Designing a nanobody against a Fibrobacter cysteine-rich secretory protein family protein

The surface this nanobody covers spans helices, strands and loops, and mixes aromatic and methionine side chains with polar and charged ones. It belongs to a cysteine-rich secretory protein family protein from Fibrobacter. Nothing here is measured: every structure and every effect on binding is a model's prediction.

The target sequence: MEPLTLAPEEKQTCTDKQAGDDLAENKAHGHFGACGEGAQNSGPNFNTSWRKTAIEVSDAYLKMMWEDEKALVTSGERDPNKDEDYSYIGHYLNMKGNYKTVACGITLSEDGKKGWFNVNFFRK

The starting nanobody, 126 residues long: DVQLVESGGGLVQAGGSLRLSCAASGFTFKLYAMYWGRQAPGKGREWVSGIYSVSGYPAYASSVKGRFTISRDNAKNTLYLQMNNLKPEDTALYYCVKAKKSSDFDGENPDNYDYWGQGTQVTVSS

The predicted pose of the binder on its target:
């Protein structure tokens, strides 16, 4: 996988706000496109009790989205060309896609016990 | 057919330990995240712990963190839960779950519960 670089700061700020809007409505991808992204991975309603920092949350999500879903594809268990398999491997397909920059956004609920994680992929 | 068979439950005194096992068949075990859930008398189902496939990340509910350890043996298609320092409130039917998607690592999405076993009873006396 070619490395993605960070999107400009305004895209980072937009992605943070978008995660907050999705959390408030409890709807994954509920504001898709608001930051100009071409694709989005989402970690909705994560529990803060076992991961305490934004870095720990993002690292865990990105590793699981890439490694675990890639294994489903490379083993032949799921087919990237079958629409019905997207619910199993869609995060990996977005990360593998033809994108150049990425922004990650995290927002916590008001009581701090839950959060929302969005990854926005941009072609520029 | 997917089959998940739990074992290792029983009666134990508070402060004691048990090790649960879940034998899995009918799917490629190593490729899927697995959970432990439990259901106490008169209560709904509760996610207890999860472990992801390749990444191997474990996750725990706050009520069990530090006392329970989830693990898997992909060569034996077996999921484990080591339960230490057991408390009466841990009394429940414990069941293992095959998840659909790895990214729901704290079990909050009920649609991600693909298959689950019938469970094994754990009873902790005071």
């Amino acid at each position: 996988m070619e490395p993605l670089t960070l999107a400009p700061e305004e895209k980072q700020t937009c992605t943070d706000k978008q995660a907050g809007d999705d959390l408030a409505e409890n709807k994954a991808h509920g504001h898709f496109g608001a930051c100009g992204e071409g694709a989005q991975n989402s970690g909705p309603n994560f529990n803060t009790s076992w991961r305490k920092t934004a870095i720990e949350v993002s690292d865990a999500y990105l590793k699981m989205m890439w490694e675990d879903e890639k294994a489903l594809v490379t083993s032949g268990e799921r087919d990237p060309n079958k629409d019905e398999d997207y619910s199993y491997i869609g995060h990996y397909l977005n990360m593998k896609g033809n994108y150049k920059t990425v922004a990650c956004g995290i927002t916590l609920s008001e009581d701090g016990k839950k959060g929302w994680f969005n990854v926005n992929f941009f072609r520029k | 057919d997917v089959q998940l068979v739990e074992s290792g439950g029983g009666l134990v005194q508070a402060g004691g330990s048990l090790r649960l096992s879940c034998a899995a068949s009918g799917f490629t075990f190593k490729l899927y995240a697995m959970y432990w859930g439990r259901q106490a008398p008169g209560k709904g189902r509760e996610w207890v712990s999860g472990i992801y496939s390749v990444s191997g990340y474990p996750a725990y509910a706050s009520s069990v963190k530090g006392r329970f350890t989830i693990s898997r043996d992909n060569a034996k298609n077996t999921l484990y839960l080591q339960m230490n320092n057991l408390k009466p409130e841990d009394t429940a039917l414990y069941y293992c779950v095959k998840a659909k998607k790895s990214s729901d690592f704290d079990g909050e999405n009920p649609d991600n519960y693909d298959y689950w076993g019938q469970g094994t009873q754990v009873t902790v006396s005071s």

Each variant is made from, and compared with, the working design, meaning the best so far. Replacements are always in the binder, whose binding loops are CDR1, CDR2 and CDR3, and numbering runs sequentially along each chain.

Does Gly107Pro, in CDR3, improve predicted binding over the starting design?

Result: Yes, predicted binding improves. The starting nanobody cannot be placed reliably on the target, whereas this variant can, with Pro107 just grazing target Asn45. So light a contact suggests that the benefit comes from removing a flexible glycine from the loop. Gly107Pro is carried forward.

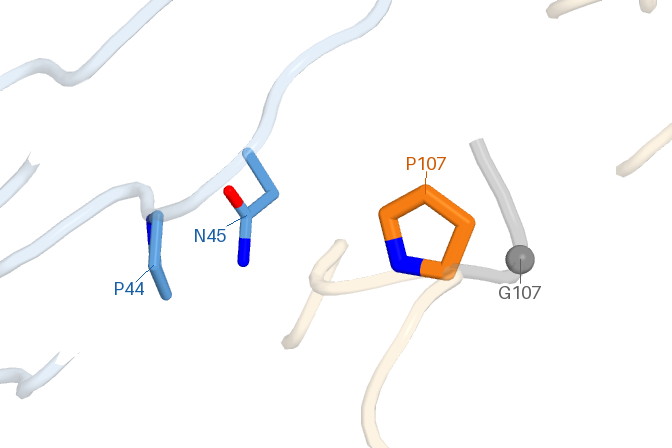
Gly107Pro near target Pro44 and Asn45, with the old side chain in gray, the new one in orange and target residues in blue. Here and below, any dashes link polar atoms that lie close in one sampled model; only those that persist from model to model count as bonds in the text.

How is modelled binding affected by Lys101Gly, in CDR3?

Result: Negatively. Lys101 rests against target Ser87 and hydrogen-bonds to its backbone, while the variant has no dependable placement. Glycine removes the side chain and probably loosens the loop as well. Lys101 stays.

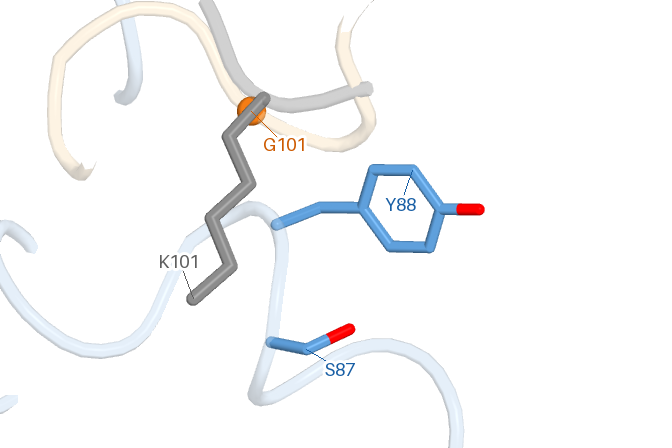
Lys101Gly beside target Ser87 and Tyr88.

How is the CDR3 variant Lys100Met predicted to bind, compared with the working design?

Result: It is predicted to bind more weakly. Lys100 lies against target Tyr88, and with methionine the binding arrangement becomes uncertain. Methionine could also lie along an aromatic ring, so this contact does not explain the loss. The replacement is dropped.

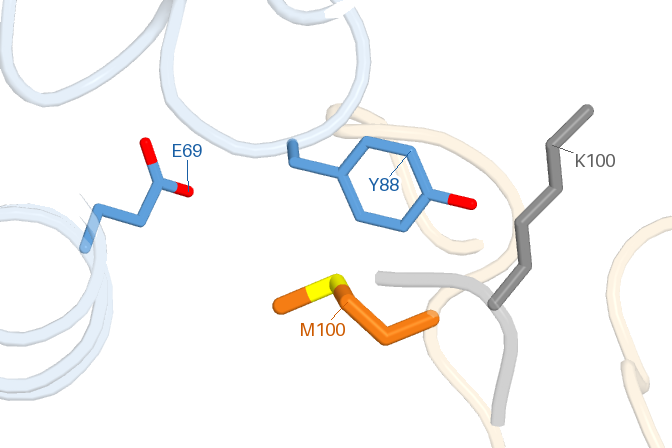
Lys100Met with target Glu69 and Tyr88.

Is the CDR3 variant Glu108Pro a tighter or a looser binder in the model?

Result: Far looser, as modelled. Glu108 touches target Asn45 and forms a salt bridge with target Lys114. Proline has no charge to offer the lysine and also restricts the backbone, either of which may be why no clear complex emerges. Glu108 stays.

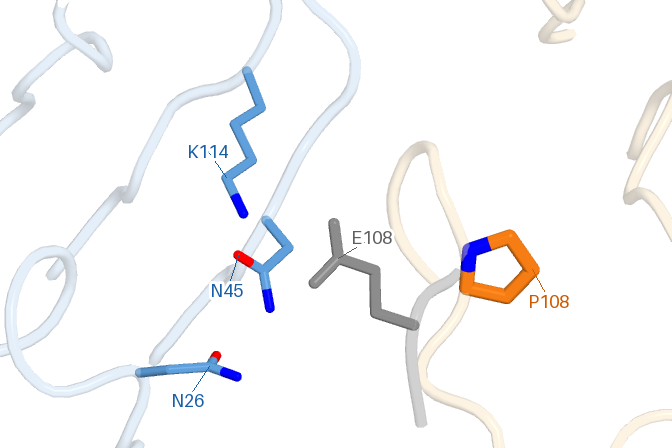
Glu108Pro, laid onto the earlier design's pose, with target Asn26, Asn45 and Lys114.

What happens to predicted affinity with Leu31Met and Tyr32His in CDR1, together with Tyr52Val in CDR2?

Result: Predicted affinity falls sharply. Leu31 nestles among target Ala71, Leu72, Ser75 and Glu77, Tyr32 hydrogen-bonds to target Glu77 and Arg78, and Tyr52 leans on target Met64. The variant cannot be positioned with confidence. Reshaping both loops probably spoils their fit, but no single replacement can be blamed, and none is kept.

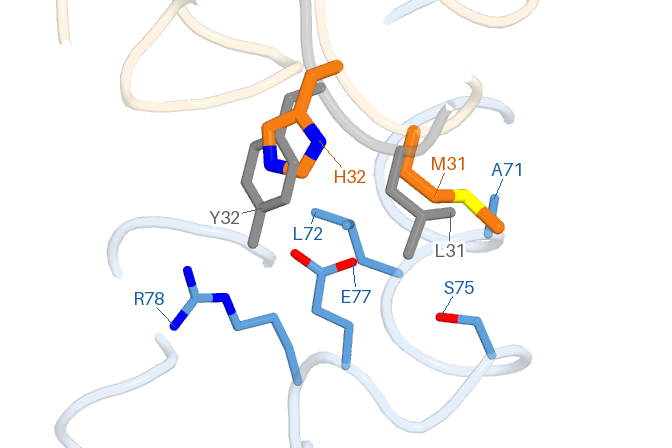
Leu31Met and Tyr32His with target Ala71, Leu72, Ser75, Glu77 and Arg78.

Is the binder improved by Phe105His, in CDR3?

Result: It appears not; predicted binding worsens. Phe105 packs against target Trp50, and the histidine variant finds no settled position. A smaller, more polar ring is probably a poorer match for this hydrophobic spot. Phe105 stays.

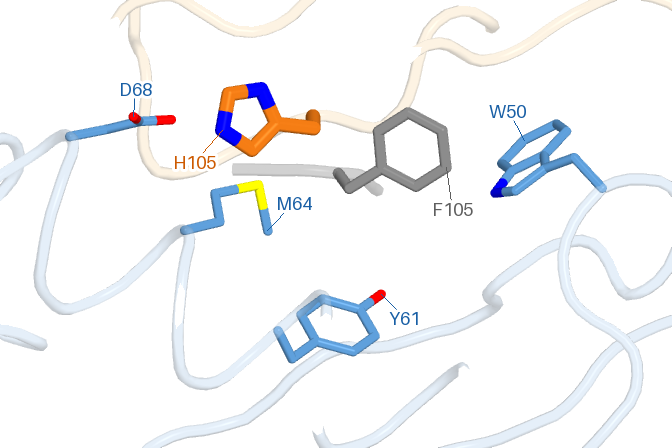
Phe105His among target Trp50, Tyr61, Met64 and Asp68.

Does Asp106Met, in CDR3, improve predicted binding over the working design?

Result: No, predicted binding declines. Asp106 sits against target Pro44 and hydrogen-bonds to target Asn45. Methionine is longer and a poor hydrogen-bond partner, which may be why the variant's placement is unreliable. Asp106 stays.

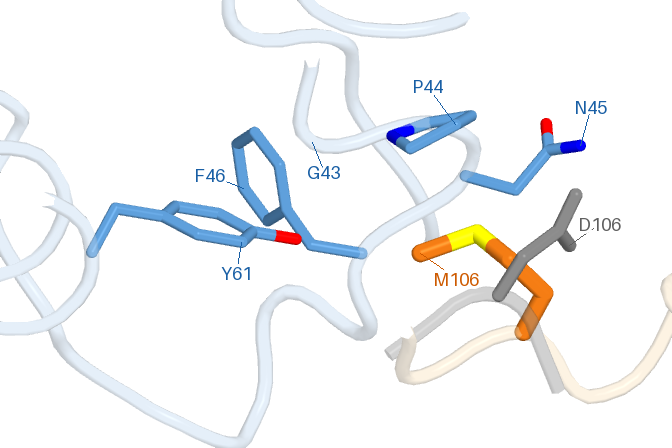
Asp106Met with target Gly43, Pro44, Asn45, Phe46 and Tyr61.

How is modelled binding affected by Ser53His and Ser55Asn in CDR2, combined with Lys100Phe in CDR3?

Result: Very negatively. In the working design, Ser53 brushes target Asp68, Ser55 touches target Met64 and hydrogen-bonds to Asp68 through both backbone and side chain, and Lys100 meets target Tyr88. The variant yields no trustworthy complex. Larger residues may crowd Asp68, though their effect cannot be separated from that of Lys100Phe. All are discarded.

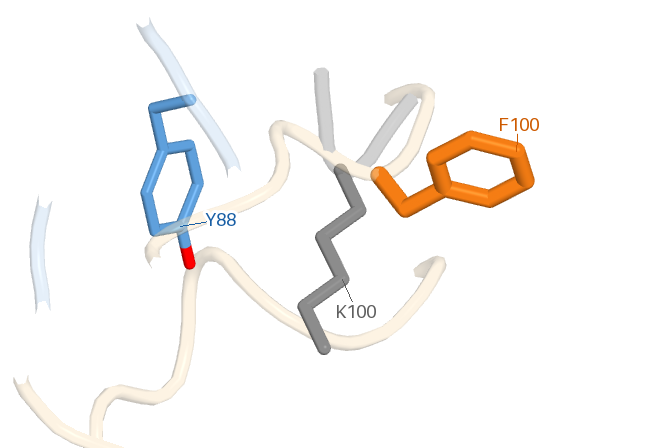
Lys100Phe, laid onto the earlier design's pose, beside target Tyr88.

How is the CDR3 variant Ser102Ala expected to bind, compared with the working design?

Result: It is expected to bind about as well. Alanine keeps serine's contact with target Asp68 and adds target Leu72, while binder Lys100 parts from target Tyr88 and binder Phe105 from target Trp50. The hydroxyl seems dispensable, but with no advantage the working design stands.

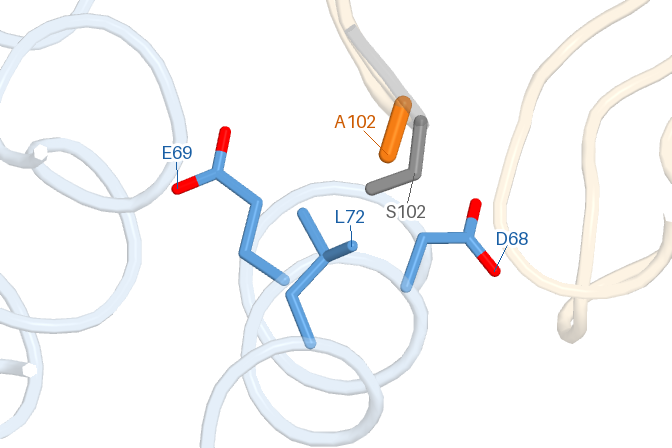
Ser102Ala with target Asp68, Glu69 and Leu72.

Is the CDR2 variant Pro58Ile predicted to be a tighter or a looser binder?

Result: Tighter, by prediction. Proline skims target Trp50 and Arg51, and isoleucine skims only Trp50, so local contacts do not explain the gain. Elsewhere, binder Tyr32 reaches target Tyr88 and binder Glu108 hydrogen-bonds to target Asn26, although binder Lys98 nears the like charge of target Arg78. Binder Leu31, Val54 and Ser103 lose some packing. Removing proline may let the nanobody settle differently. Pro58Ile is carried forward.

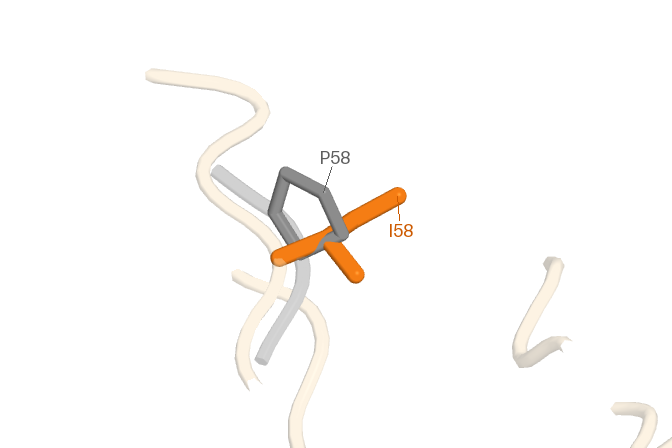
Pro58Ile, with no target residue close enough to be drawn.

How does predicted affinity change with Lys101Tyr, in CDR3?

Result: Predicted affinity rises. Lys101 now only grazes target Ser87, whereas tyrosine lies against both Ser87 and its neighbour Tyr88. A broad ring plausibly covers this patch better than a flexible, charged chain. Binder Leu31 regains target Ser75, binder Phe105 meets target Trp50, and the contacts that arrived with Pro58Ile disappear, including the like-charge pairing. Lys101Tyr is carried forward.

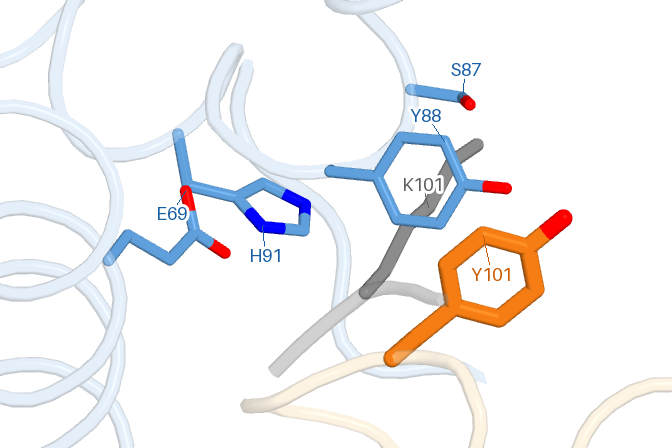
Lys101Tyr with target Glu69, Ser87, Tyr88 and His91.

Is the binder improved by Val54Tyr, in CDR2?

Result: It appears not; predicted binding worsens greatly. Val54 presses against target Glu67 while its backbone hydrogen-bonds to target Asp68. With tyrosine there is no convincing placement, perhaps because the ring is too large for a loop lying so close to the helix. Val54 stays.

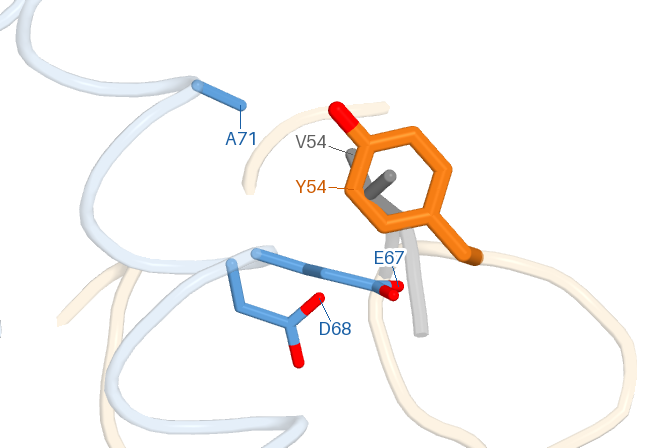
Val54Tyr, laid onto the earlier design's pose, with target Glu67, Asp68 and Ala71.

Does Ser102Ala improve predicted binding now that the binder carries Ile58 and Tyr101?

Result: No, predicted binding is on a par. Either residue touches target Asp68, again suggesting that the hydroxyl matters little. Hydrogen bonds from binder Thr28 to target Glu77 and from binder Tyr32 to target Arg78 vanish at no evident cost. Ser102 stays.

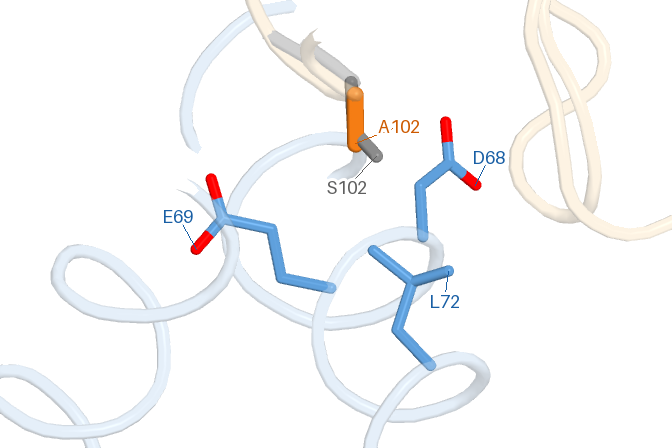
Ser102Ala beside target Asp68, Glu69 and Leu72.

How is modelled binding affected by Asp104Val, in CDR3?

Result: Very negatively. Neither residue makes lasting contact with the target, so the effect is probably indirect. Next door, binder Ser103 loses its packing against target Met65 and its hydrogen bond to target Glu69, hinting at a shifted loop. Binder Thr28 also lets go of target Glu77, while binder Ser102 gains target Leu72. This variant is set aside.

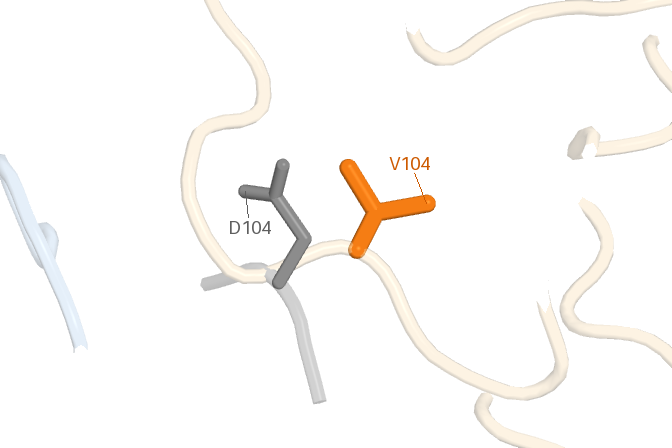
Asp104Val, with no target residue near enough to be drawn.

How is the CDR3 variant Pro107Asp predicted to bind, compared with the working design?

Result: It is predicted to bind much the same. Aspartate keeps proline's packing against target Asn47, hydrogen-bonds to it and forms a salt bridge with target Lys114. Binder Asp106 also pairs with Lys114 and binder Ser55 reaches target Lys63, but binder Thr28 and Tyr32 lose their respective hydrogen bonds to target Glu77 and Arg78. The new polar contacts may only repay the cost of shedding water and giving up proline's rigidity. Pro107 stays.

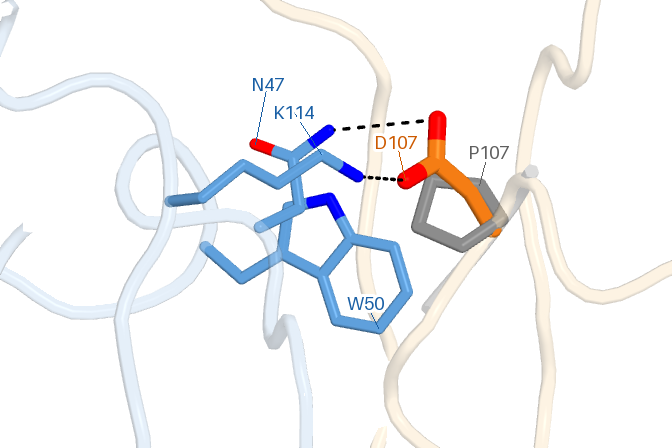
Pro107Asp with target Asn47, Trp50 and Lys114.

What happens to predicted affinity with Met34Ile in CDR1, together with Ser103Ile and Asp104Val in CDR3?

Result: Predicted affinity rises. Ser103 touches target Met65 and hydrogen-bonds to target Glu69, whereas Ile103 trades that bond for hydrophobic packing across target Tyr61, Met64 and Met65. Val104 brushes Tyr61, and position 34 has no lasting target contact before or after. Binder Phe105 gains target Gly43 and Pro44, and the framework's Trp47 meets target Asn47. Binder Thr28, Tyr32 and Lys100 lose their respective links to target Glu77, Arg78 and Tyr88.

Ile103 is a tempting explanation, but no variant isolates it. Since Asp104Val alone is strongly unfavorable, its companions appear to offset or alter its effect. All three replacements are carried forward.

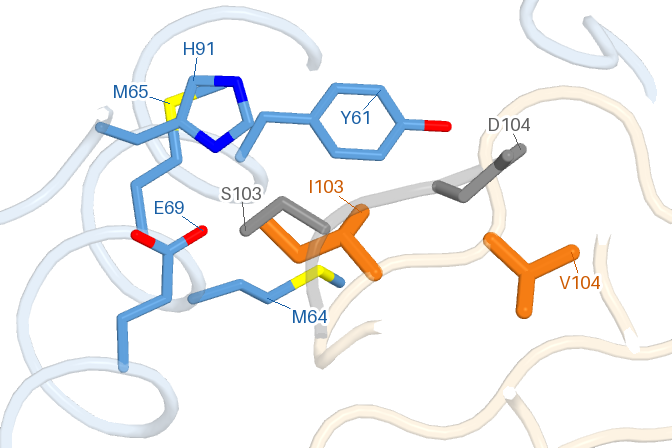
Ser103Ile and Asp104Val with target Tyr61, Met64, Met65, Glu69 and His91.

Is the binder improved by Tyr32Phe, in CDR1?

Result: It appears not; predicted binding hardly changes. Phenylalanine lies against target Leu72 and Glu77 as tyrosine does, but lacks the hydrogen bond to Glu77. The ring therefore seems to matter more than its hydroxyl. Tyr32 stays.

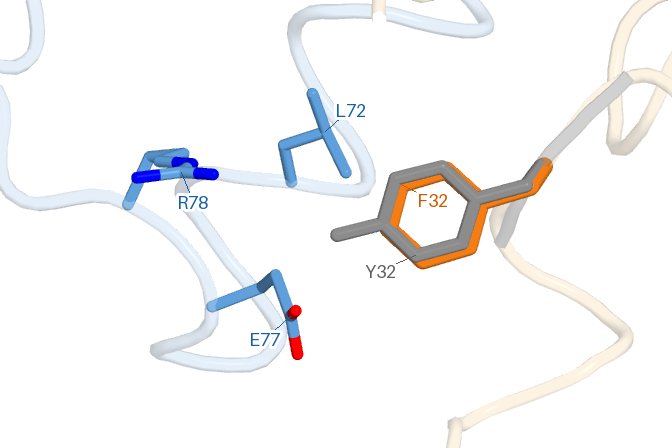
Tyr32Phe with target Leu72, Glu77 and Arg78.

Does Tyr52Leu, in CDR2, improve predicted binding over the working design?

Result: No, predicted binding declines steeply. Leucine still touches target Met64, as tyrosine does, but binder Ile103 loses target Tyr61 and binder Phe105 loses target Phe117. The large ring may help brace CDR3 against the target in a way that a smaller aliphatic side chain cannot. Tyr52 stays.

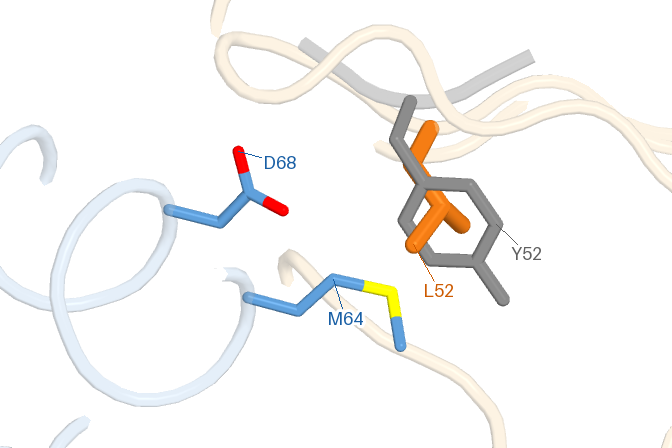
Tyr52Leu beside target Met64 and Asp68.

The best design overall carries Met34Ile, Pro58Ile, Lys101Tyr, Ser103Ile, Asp104Val and Gly107Pro. It is predicted to bind far better than the starting nanobody, and its interface is modelled with confidence.

Its sequence: DVQLVESGGGLVQAGGSLRLSCAASGFTFKLYAIYWGRQAPGKGREWVSGIYSVSGYIAYASSVKGRFTISRDNAKNTLYLQMNNLKPEDTALYYCVKAKYSIVFDPENPDNYDYWGQGTQVTVSS

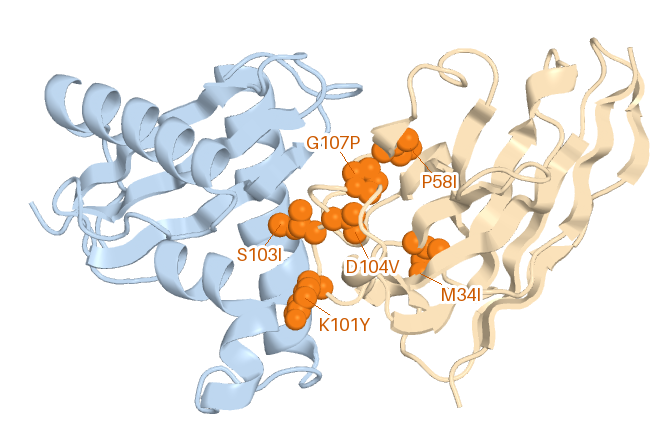
The whole final complex, with the target in pale blue, the binder in pale orange and the side chains that differ from the start as orange spheres.

For this target, the predictions favor hydrophobic side chains over the patch around its Tyr61, Met64 and Met65. Binder Ile103 and Phe105 cover that patch, with Phe105 also reaching target Phe46 and Phe117 and pairing backbone to backbone with target Asn47. The aromatic binder residues Tyr52 and Tyr57 close in on Met64, and Tyr57 extends to target Trp50. Further along, the predictions favor tyrosine at binder position 101 against target Ser87 and Tyr88, and retain Leu31 and either tyrosine or phenylalanine at 32 against target Leu72 and Glu77.

At the polar sites, they favor compact residues at binder positions 53 to 55, which hydrogen-bond to target Asp68, and acidic ones at 106 and 108, near target Asn45 and Lys114. Binder position 102 accepts serine or alanine, and 107 accepts proline or aspartate.

The changes to avoid in the binder, by prediction, are glycine at 101 or 107, a bulky ring at 54, leucine at 52, histidine at 105, methionine at 100 or 106, and proline at 108. Valine at 104 is favored only as part of the combination with Ile34 and Ile103, so those three are best kept together.